The binder covers a largely helical surface of a SnoaL-like domain protein from Congregibacter, where aromatic and acidic side chains lie beside a short, charged loop. It is a nanobody, and residues are numbered sequentially along each chain, not by an antibody scheme. Every structure and outcome here is a computed prediction, with no binding measurement behind it.

Target sequence: MMRATVFGLCLQLVSVTAFGACPDDSVAARYLRAIETMNWSQMEALLADDASYSDPTMTYFDREPIQLVGSANIVDFWRSGAEESGTNKISYTTTGCFETAGYFLVNLDIDVRVAGTYWNVNKDWISLPGKVVSIVRVTDGRVSEHHDYVEYSAADSTVKQLQKQYGALKK

Starting nanobody: QVQLQESGGGLVQAGGSLRLSCVASGRTYFLGEMVWFRQAPGKERKFVAAIGATTIKYAESVKGRFTISRDNAKNTVHLQMNSLKPEDTAVYYCHSEKIFSGREYWGKGTQVTVSS

Predicted starting complex, target first:
């Protein structure tokens, strides 16, 4: 009981914290909101100058993992990614958040609104729902690390379904 | 945007070797696999080899003689061409496309000439 109670208490505390949203005033929450609102200047302001970014799940497209260092490089990647995918709107819904040792572990349901022509779909605007796990490390009041794990298969599946429904474009 | 630049072509005798390089520069985020094509005079461009993060592909005519490789630190792809034949004479082009938009990028090409 008491030894199992110590283990059970840790599990209960983790369970409770794992299903909450990030505190609204946290650096991590403000950083994710800057991305969601495509506020690149605010995103850059919240990043440490030597921050790192990674996305190893880009290999879904048989593409090198993303690994970047430097706030300007990270913002340039995000800005150019939004431009190259025709992104008009990003919606985050936090389905879980907990913090440990300056790391914020965030479960996100995302929906990205993109121009159909950028995705070879004959429709002006399309929605690409998906899931992301984001790990955001905060050090000295700034984001020092940001790691994304993205459900690219969901976006790929959605695009293929929409191509069947609305037709593909020749680009 | 993206620029692809080939180098390493030249004149070599049959049985010899050459090493081609393709350097990608600019906004290279979201480029797909890197591909070598070749075009002999008066013929269509033909696939030679491709490299992605986890995949490597070769045309049957070059298997065992050519090796494609990548140096991620230099944003460079190499094509090691061994046991060269006069039939390998062509302009060799580096190619890629953006994975979302399908925008294509081509290098200007590098001439490989294999003499008997």
């Amino acid at each position: 009981m008491m030894r199992a109670t110590v283990f059970g208490l840790c599990l209960q505390l983790v369970s409770v914290t794992a299903f909450g949203a990030c505190p609204d005033d946290s650096v991590a929450a403000r950083y994710l909101r800057a991305i969601e609102t495509m506020n690149w200047s605010q995103m850059e302001a919240l990043l440490a100058d030597d921050a790192s970014y990674s996305d190893p799940t880009m290999t879904y497209f048989d593409r090198e993992p993303i690994q970047l260092v430097g706030s300007a490089n990270i913002v340039d990647f995000w800005r150019s990614g939004a431009e190259e995918s025709g992104t008009n709107k990003i919606s985050y819904t936090t389905t879980g958040c907990f913090e440990t040792a300056g790391y914020f572990l965030v479960n996100l349901d995302i929906d990205v609104r993109v121009a159909g022509t950028y995705w070879n779909v004959n429709k002006d605007w399309i929605s690409l729902p998906g899931k992301v796990v984001s790990i955001v490390r905060v050090t000295d009041g700034r984001v020092s690390e940001h790691h994304d794990y993205v459900e690219y298969s969901a976006a790929d599946s959605t695009v293929k379904q929409l191509q069947k429904q609305y037709g593909a474009l020749k680009k | 945007q993206v620029q692809l630049q080939e180098s390493g072509g030249g004149l070599v005798q049959a049985g010899g070797s050459l090493r081609l390089s393709c350097v990608a520069s600019g906004r290279t985020y979201f480029l797909g696999e890197m591909v070598w094509f070749r075009q002999a005079p008066g013929k269509e461009r033909k696939f030679v080899a491709a490299i992605g993060a986890t995949t490597i592909k070769y045309a049957e005519s070059v298997k065992g003689r050519f090796t494609i490789s990548r140096d991620n630190a230099k944003n460079t792809v190499h094509l090691q061409m061994n046991s060269l034949k006069p039939e390998d004479t062509a302009v060799y082009y580096c190619h890629s496309e953006k994975i979302f938009s399908g925008r294509e990028y081509w290098g200007k090409g590098t001439q490989v000439t294999v003499s008997s």

Each candidate makes one or more swaps in the running best, initially the starting nanobody, and is compared with it.

Problem: Does the E33D variant still hold onto the target as well as before?

Solution: No, it is predicted to hold on less well. The binder's Glu33, in CDR1, sits near the like charge of target Asp62. Aspartate shortens the side chain but keeps the charge, so the repulsion probably remains. The candidate cannot be placed reliably on the target and is dropped.

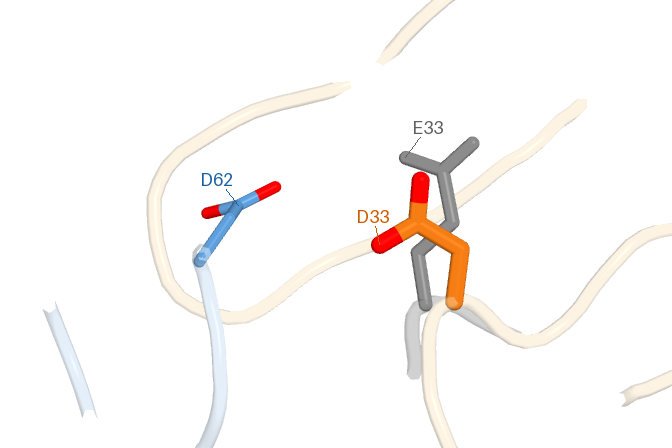
E33D, with the old side chain in gray, the new one in orange and target Asp62 in blue. Dashes in these pictures mark polar contacts in a single prediction; the text counts only contacts that most of the models share.

Problem: What would you expect Y29D+G52L+K98R+I99V to do to the strength of binding, if anything?

Solution: The prediction is that it weakens binding greatly. Beforehand, binder Tyr29 and Ile99 rest on target Phe77 and Phe61 respectively, Lys98 forms a salt bridge with target Glu84, and Gly52 grazes target Asp62. Afterward, no dependable binding arrangement emerges. Putting an acid beside Phe77 may be costly, but no swap can be blamed individually. None is kept.

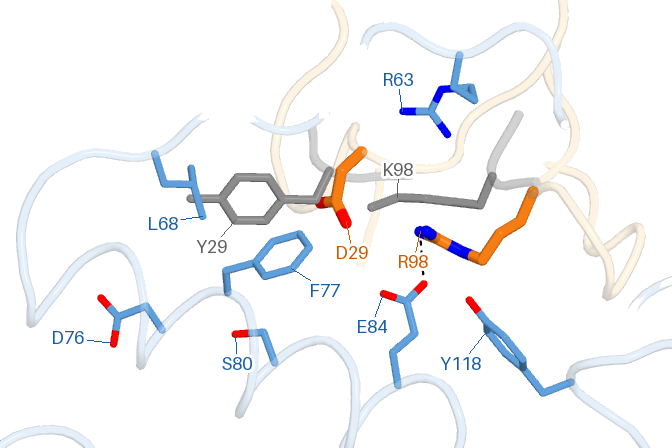
Y29D+K98R, with target Arg63, Leu68, Asp76, Phe77, Ser80, Glu84 and Tyr118.

Problem: Verdict on T54R?

Solution: Beneficial, as modelled. In CDR2, Thr54 hydrogen-bonds to target Asp62 through both backbone and side chain. Arginine keeps the backbone bond, while its longer side chain reaches the backbone of target Thr59. Positive charge may also suit this acidic neighborhood. The candidate becomes the running best.

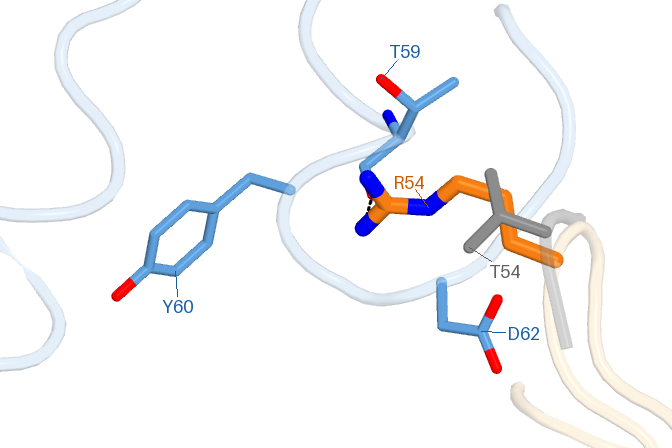
T54R, with target Thr59, Tyr60 and Asp62.

Problem: Does E33P make the binder stick better to the target?

Solution: Yes, it improves predicted binding. In the running best, Glu33 has no stable partner, whereas proline settles against target Asp62. The benefit plausibly comes from replacing an acid near another acid with a compact, neutral residue. Elsewhere, binder Tyr29 gains contact with target Leu68 and binder Ile99 with target Met58, although the salt bridge from binder Arg27 to target Glu83 is lost. E33P is carried forward.

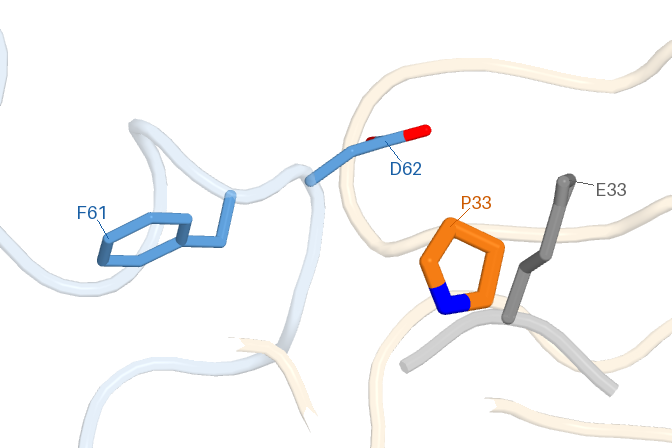
E33P, with target Phe61 and Asp62.

Problem: What happens to binding if we go with F30L?

Solution: Predicted binding gets weaker. The ring of Phe30, in CDR1, lies against target Met58, Phe77 and Gly81. Leucine no longer reaches Gly81, and binder Ile99 loses touch with target Met58. The smaller side chain seems to fill this site less well, so Phe30 stays.

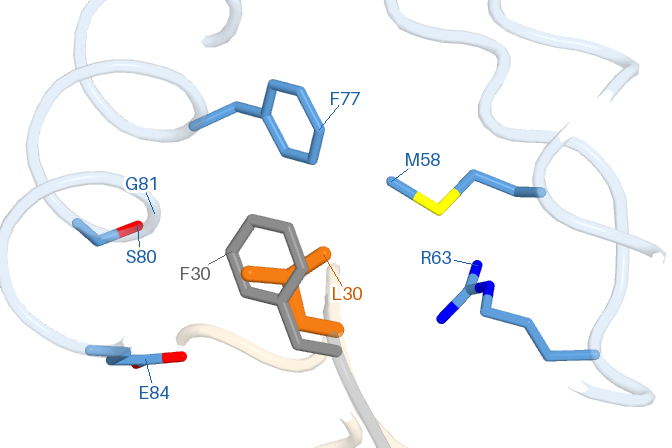
F30L, with target Met58, Arg63, Phe77, Ser80, Gly81 and Glu84.

Problem: Does the K98I variant still hold onto the target as well as before?

Solution: Yes, and it is predicted to hold even better. Lys98, in CDR3, both leans on target Glu84 and pairs with its charge; isoleucine keeps only the packing. Binder Phe30 now also meets target Ser80 and Glu84, and binder Ser101 meets target Tyr118, while Ile99 parts from target Met58. The added packing nearby may outweigh the lost salt bridge. K98I joins the running best.

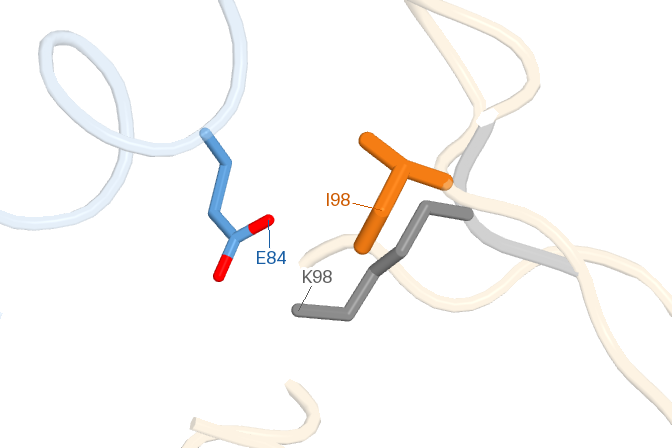
K98I, with target Glu84.

Problem: With Ile98 in the binder, what would you expect F30L to do to the strength of binding?

Solution: It is expected to weaken it. Leucine retains the ring's contacts with target Ser80, Gly81 and Glu84 but gives up the hydrophobic Met58 and Phe77, which is the likely cost. Binder Arg27 regains its salt bridge to target Glu83 and Ser101 touches target Trp119, while binder Tyr29 and Phe100 leave target Asp76 and Ser85 respectively. The swap is discarded.

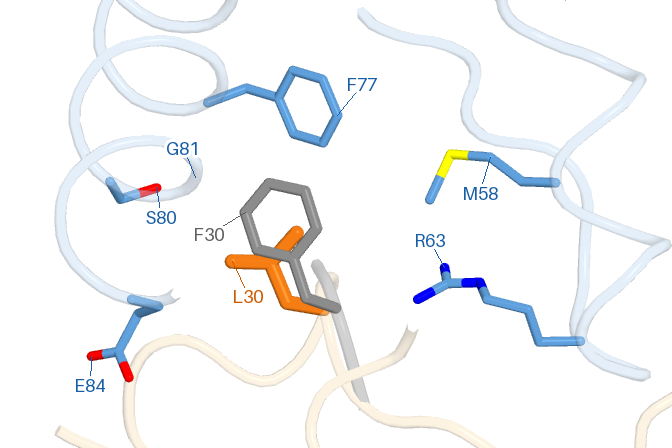
F30L, shown among target Met58, Arg63, Phe77, Ser80, Gly81 and Glu84.

Problem: Verdict on P33V?

Solution: Neutral, by prediction. Valine sits against target Asp62 just as proline does. This suggests that the position needs a small, uncharged side chain more than it needs proline's rigid backbone. With no clear gain, the running best keeps Pro33.

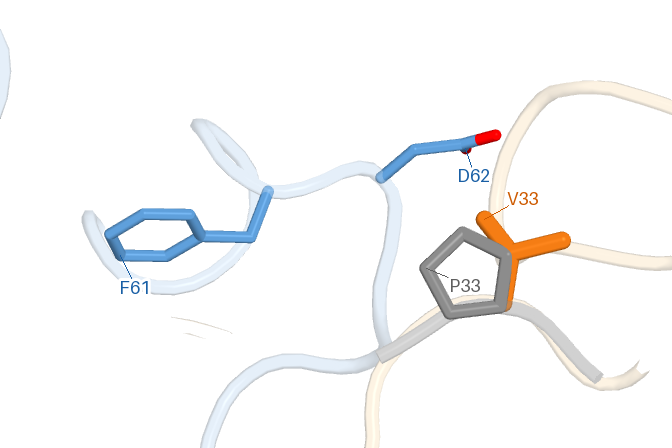
P33V, with target Phe61 and Asp62.

Problem: In your view, does A53L+F100P+G102R+R103L make the binder stick better to the target?

Solution: Yes, computed binding improves. In CDR2, Leu53 preserves alanine's backbone hydrogen bonds to target Asp62 and its packing against Arg63 and Glu64, and extends that packing to Thr59 and Asp62. In CDR3, Phe100 lies against target Ser85 and Trp119, whereas Pro100 nestles among the target's aromatic Phe61, Trp119 and Tyr152.

The binder's Gly102 has no lasting contact, but Arg102 rests on target Phe61 and forms a salt bridge with target Asp156. Replacing binder Arg103 removes a salt bridge to target Glu84 and leaves a leucine that only brushes target Tyr118.

Elsewhere, the backbone of binder Gln1 bonds to target Glu84, Arg27 pairs with target Glu83 and Ile99 returns to target Met58. Binder Arg27 and Tyr29 lose their packing against target Asp76, as does Ser101 against target Tyr118. Fuller coverage of the aromatic patch may explain the gain, but the credit belongs to the swaps as a group, and all are carried forward.

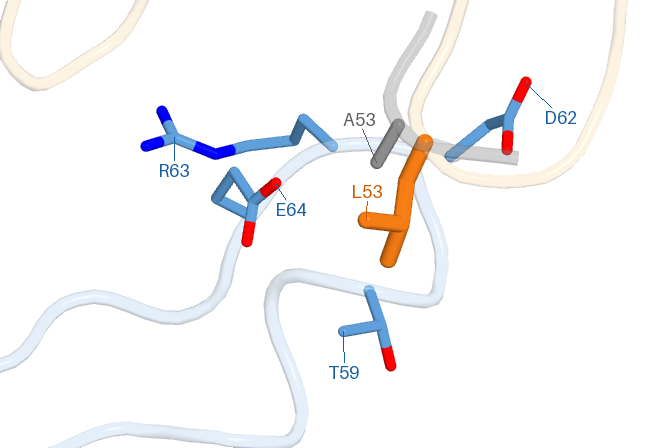
A53L, with target Thr59, Asp62, Arg63 and Glu64.

Problem: What happens to binding if we go with S101Y?

Solution: Modelled binding gets much weaker. The binder's Ser101 hydrogen-bonds to the backbone of target Tyr118 and touches target Trp119. Tyrosine still meets Trp119 and adds target Ser85, but the hydrogen bond disappears. Its hydroxyl probably lies too far out to replace serine's, and the ring may be hard to accommodate. Ser101 stays.

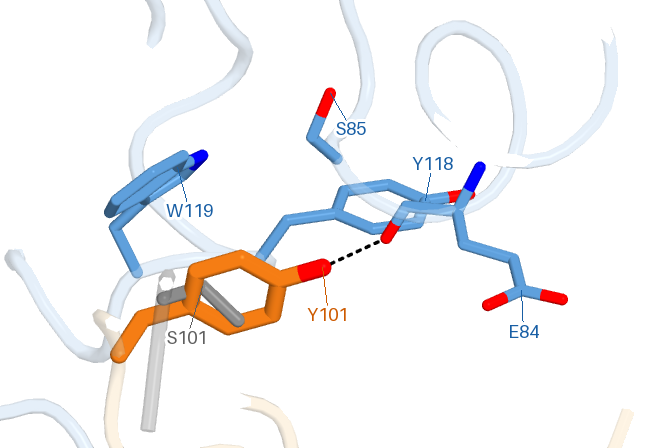
S101Y, with target Glu84, Ser85, Tyr118 and Trp119.

Problem: Does the L31Y variant still hold onto the target as well as before?

Solution: No, its predicted hold is weaker. Either residue at this CDR1 position bonds to target Arg63 through its backbone. Binder Arg54 gains packing against target Asp62, and binder Gln1 loses its bond to target Glu84, but these indirect changes do not clearly explain the result. Leu31 is retained.

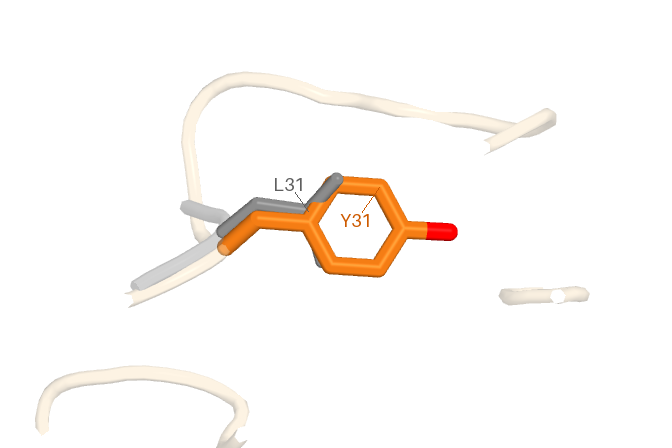
L31Y, with no target residue near enough to be drawn.

Problem: What would you expect F30G to do to the strength of binding, if anything?

Solution: Weaken it, according to the prediction. Binder Phe30 spans target Met58, Phe77, Ser80, Gly81 and Glu84, while glycine merely skims target Arg63. Binder Gln1 also loses its bond to target Glu84. New contacts from binder Ile98 to target Glu84 and from Ser101 to target Ser85 apparently cannot make up for the missing ring. The candidate is set aside.

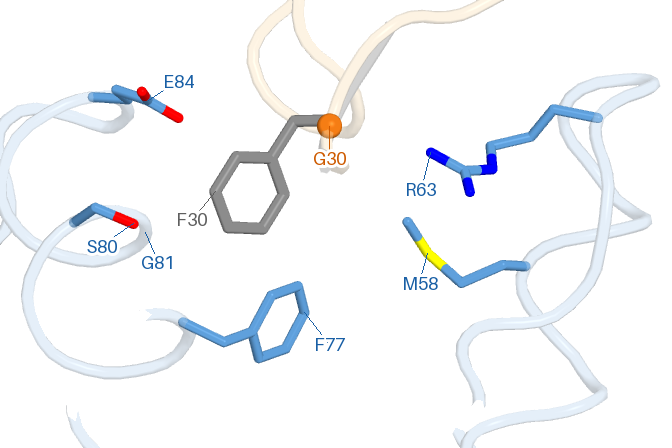
F30G, with target Met58, Arg63, Phe77, Ser80, Gly81 and Glu84.

Problem: Verdict on S101G?

Solution: Detrimental, as computed. Glycine loses serine's bond to the target's Tyr118 backbone and its contact with Trp119, leaving only glancing contact with target Thr117, Tyr118 and Asn120. The nanobody also shifts: Arg27 trades target Glu83 for Asp76, Ile99 trades target Met58 for Trp119, Leu53 leaves target Glu64, and Arg102 meets target Tyr118. Taken with the tyrosine result, this suggests that serine's short hydrogen bond helps to position CDR3. The running best is unchanged.

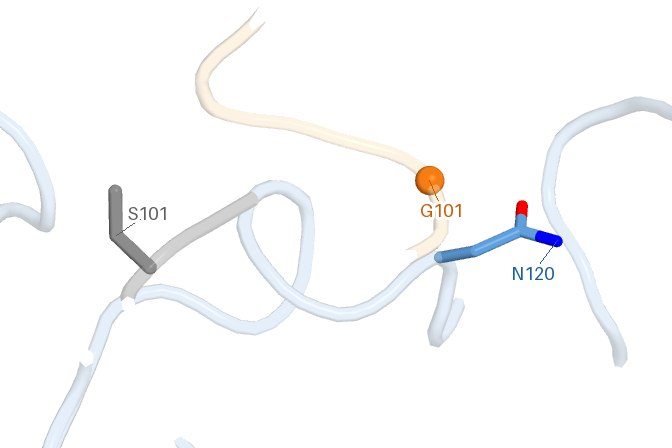
S101G, with the old binder laid onto the new pose, beside target Asn120.

Problem: Does R54Q make the binder stick better to the target?

Solution: No, it makes predicted binding worse. In this background, arginine and glutamine show the same backbone hydrogen bond to target Asp62, so the contacts do not account for the difference. Losing positive charge near the acidic loop is one possible cause. Arg54 stays.

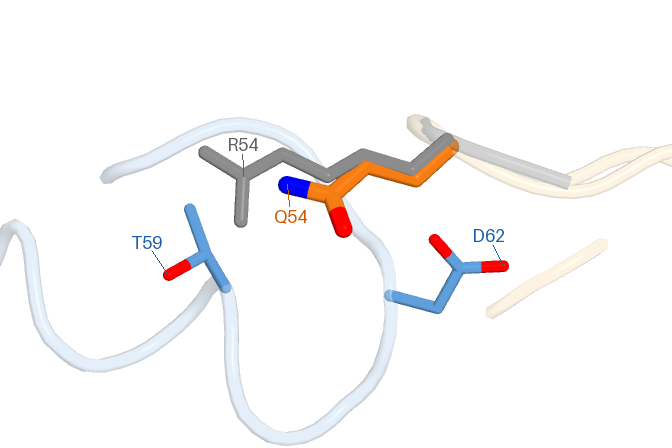
R54Q, with target Thr59 and Asp62.

Problem: What happens to binding if we go with P33E?

Solution: It is predicted to become far weaker. Proline rests against target Asp62, but with glutamate restored the nanobody has no trustworthy placement. Charge repulsion is the likely reason, consistent with aspartate faring poorly here and valine being tolerated. Pro33 is kept.

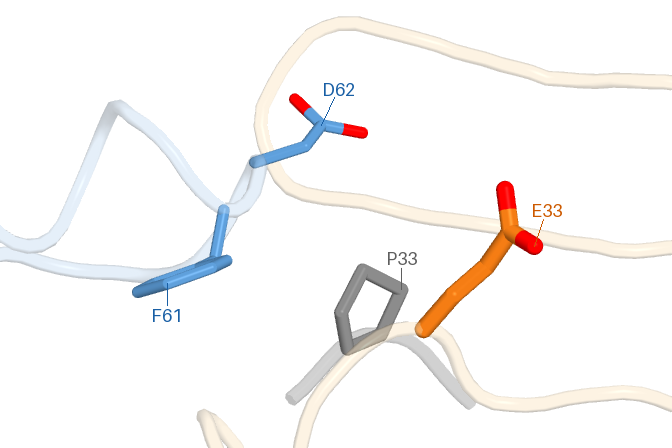
P33E, with target Phe61 and Asp62.

Problem: With the present CDR2 and CDR3, does the F30L variant hold onto the target as well as the running best?

Solution: No, it is modelled as holding less well. Leucine keeps target Phe77 and Glu84 but loses Met58, Ser80 and Gly81, while binder Leu103 settles against target Tyr118. The lost partners vary with the background, yet leucine consistently covers less of this site, probably because it lacks the broad, flat ring. Phe30 remains.

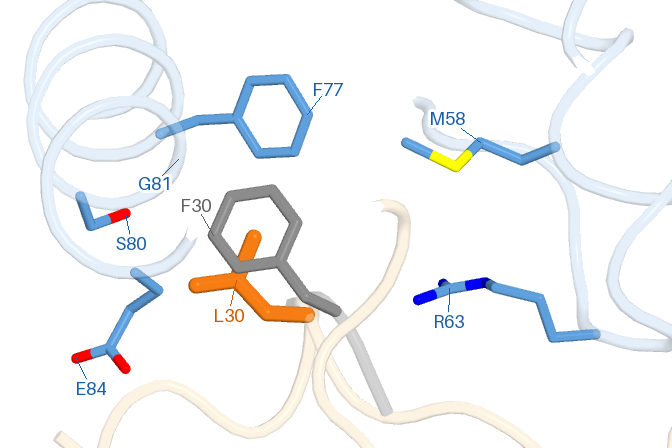
F30L, beside target Met58, Arg63, Phe77, Ser80, Gly81 and Glu84.

The best design overall carries E33P+A53L+T54R+K98I+F100P+G102R+R103L. It is predicted to be far better than the starting nanobody, and its interface is modelled with confidence.

Final sequence: QVQLQESGGGLVQAGGSLRLSCVASGRTYFLGPMVWFRQAPGKERKFVAAIGLRTIKYAESVKGRFTISRDNAKNTVHLQMNSLKPEDTAVYYCHSEIIPSRLEYWGKGTQVTVSS

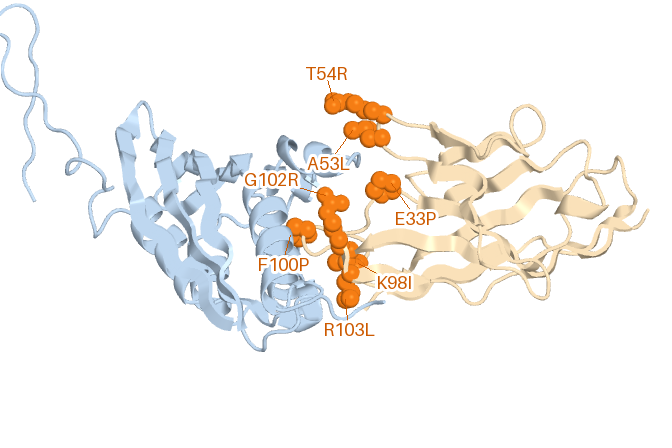
The whole final complex, with the target in pale blue, the binder in pale orange and the side chains that differ from the start as orange spheres.

At the target's loop from Asp62 to Glu64, the predictions favor backbone hydrogen bonds from binder positions 31, 53 and 54, with leucine preferred to tyrosine at 31 and arginine to glutamine at 54. Binder position 33 does best with a compact, neutral residue such as proline or valine. Binder Thr55, Arg70 and Asn72 add polar contacts to this loop, though no swap tests them.

On the helical surface around target Met58, Phe77 and Gly81, the predictions favor phenylalanine at binder position 30, with Tyr29 alongside. At the target's aromatic patch of Phe61, Tyr118, Trp119 and Tyr152, they favor a small hydrogen-bonding serine at binder position 101. Binder Ile99, Pro100 and Arg102 also cover this patch, with the arginine reaching target Asp156, although their separate contributions are unknown. At binder position 98, isoleucine is preferred to lysine even at the price of a salt bridge.

The changes to avoid in the binder, on these predictions, are an acid at 33, a smaller side chain at 30, loss of the positive charge at 54, and either a bulky ring or no side chain at 101.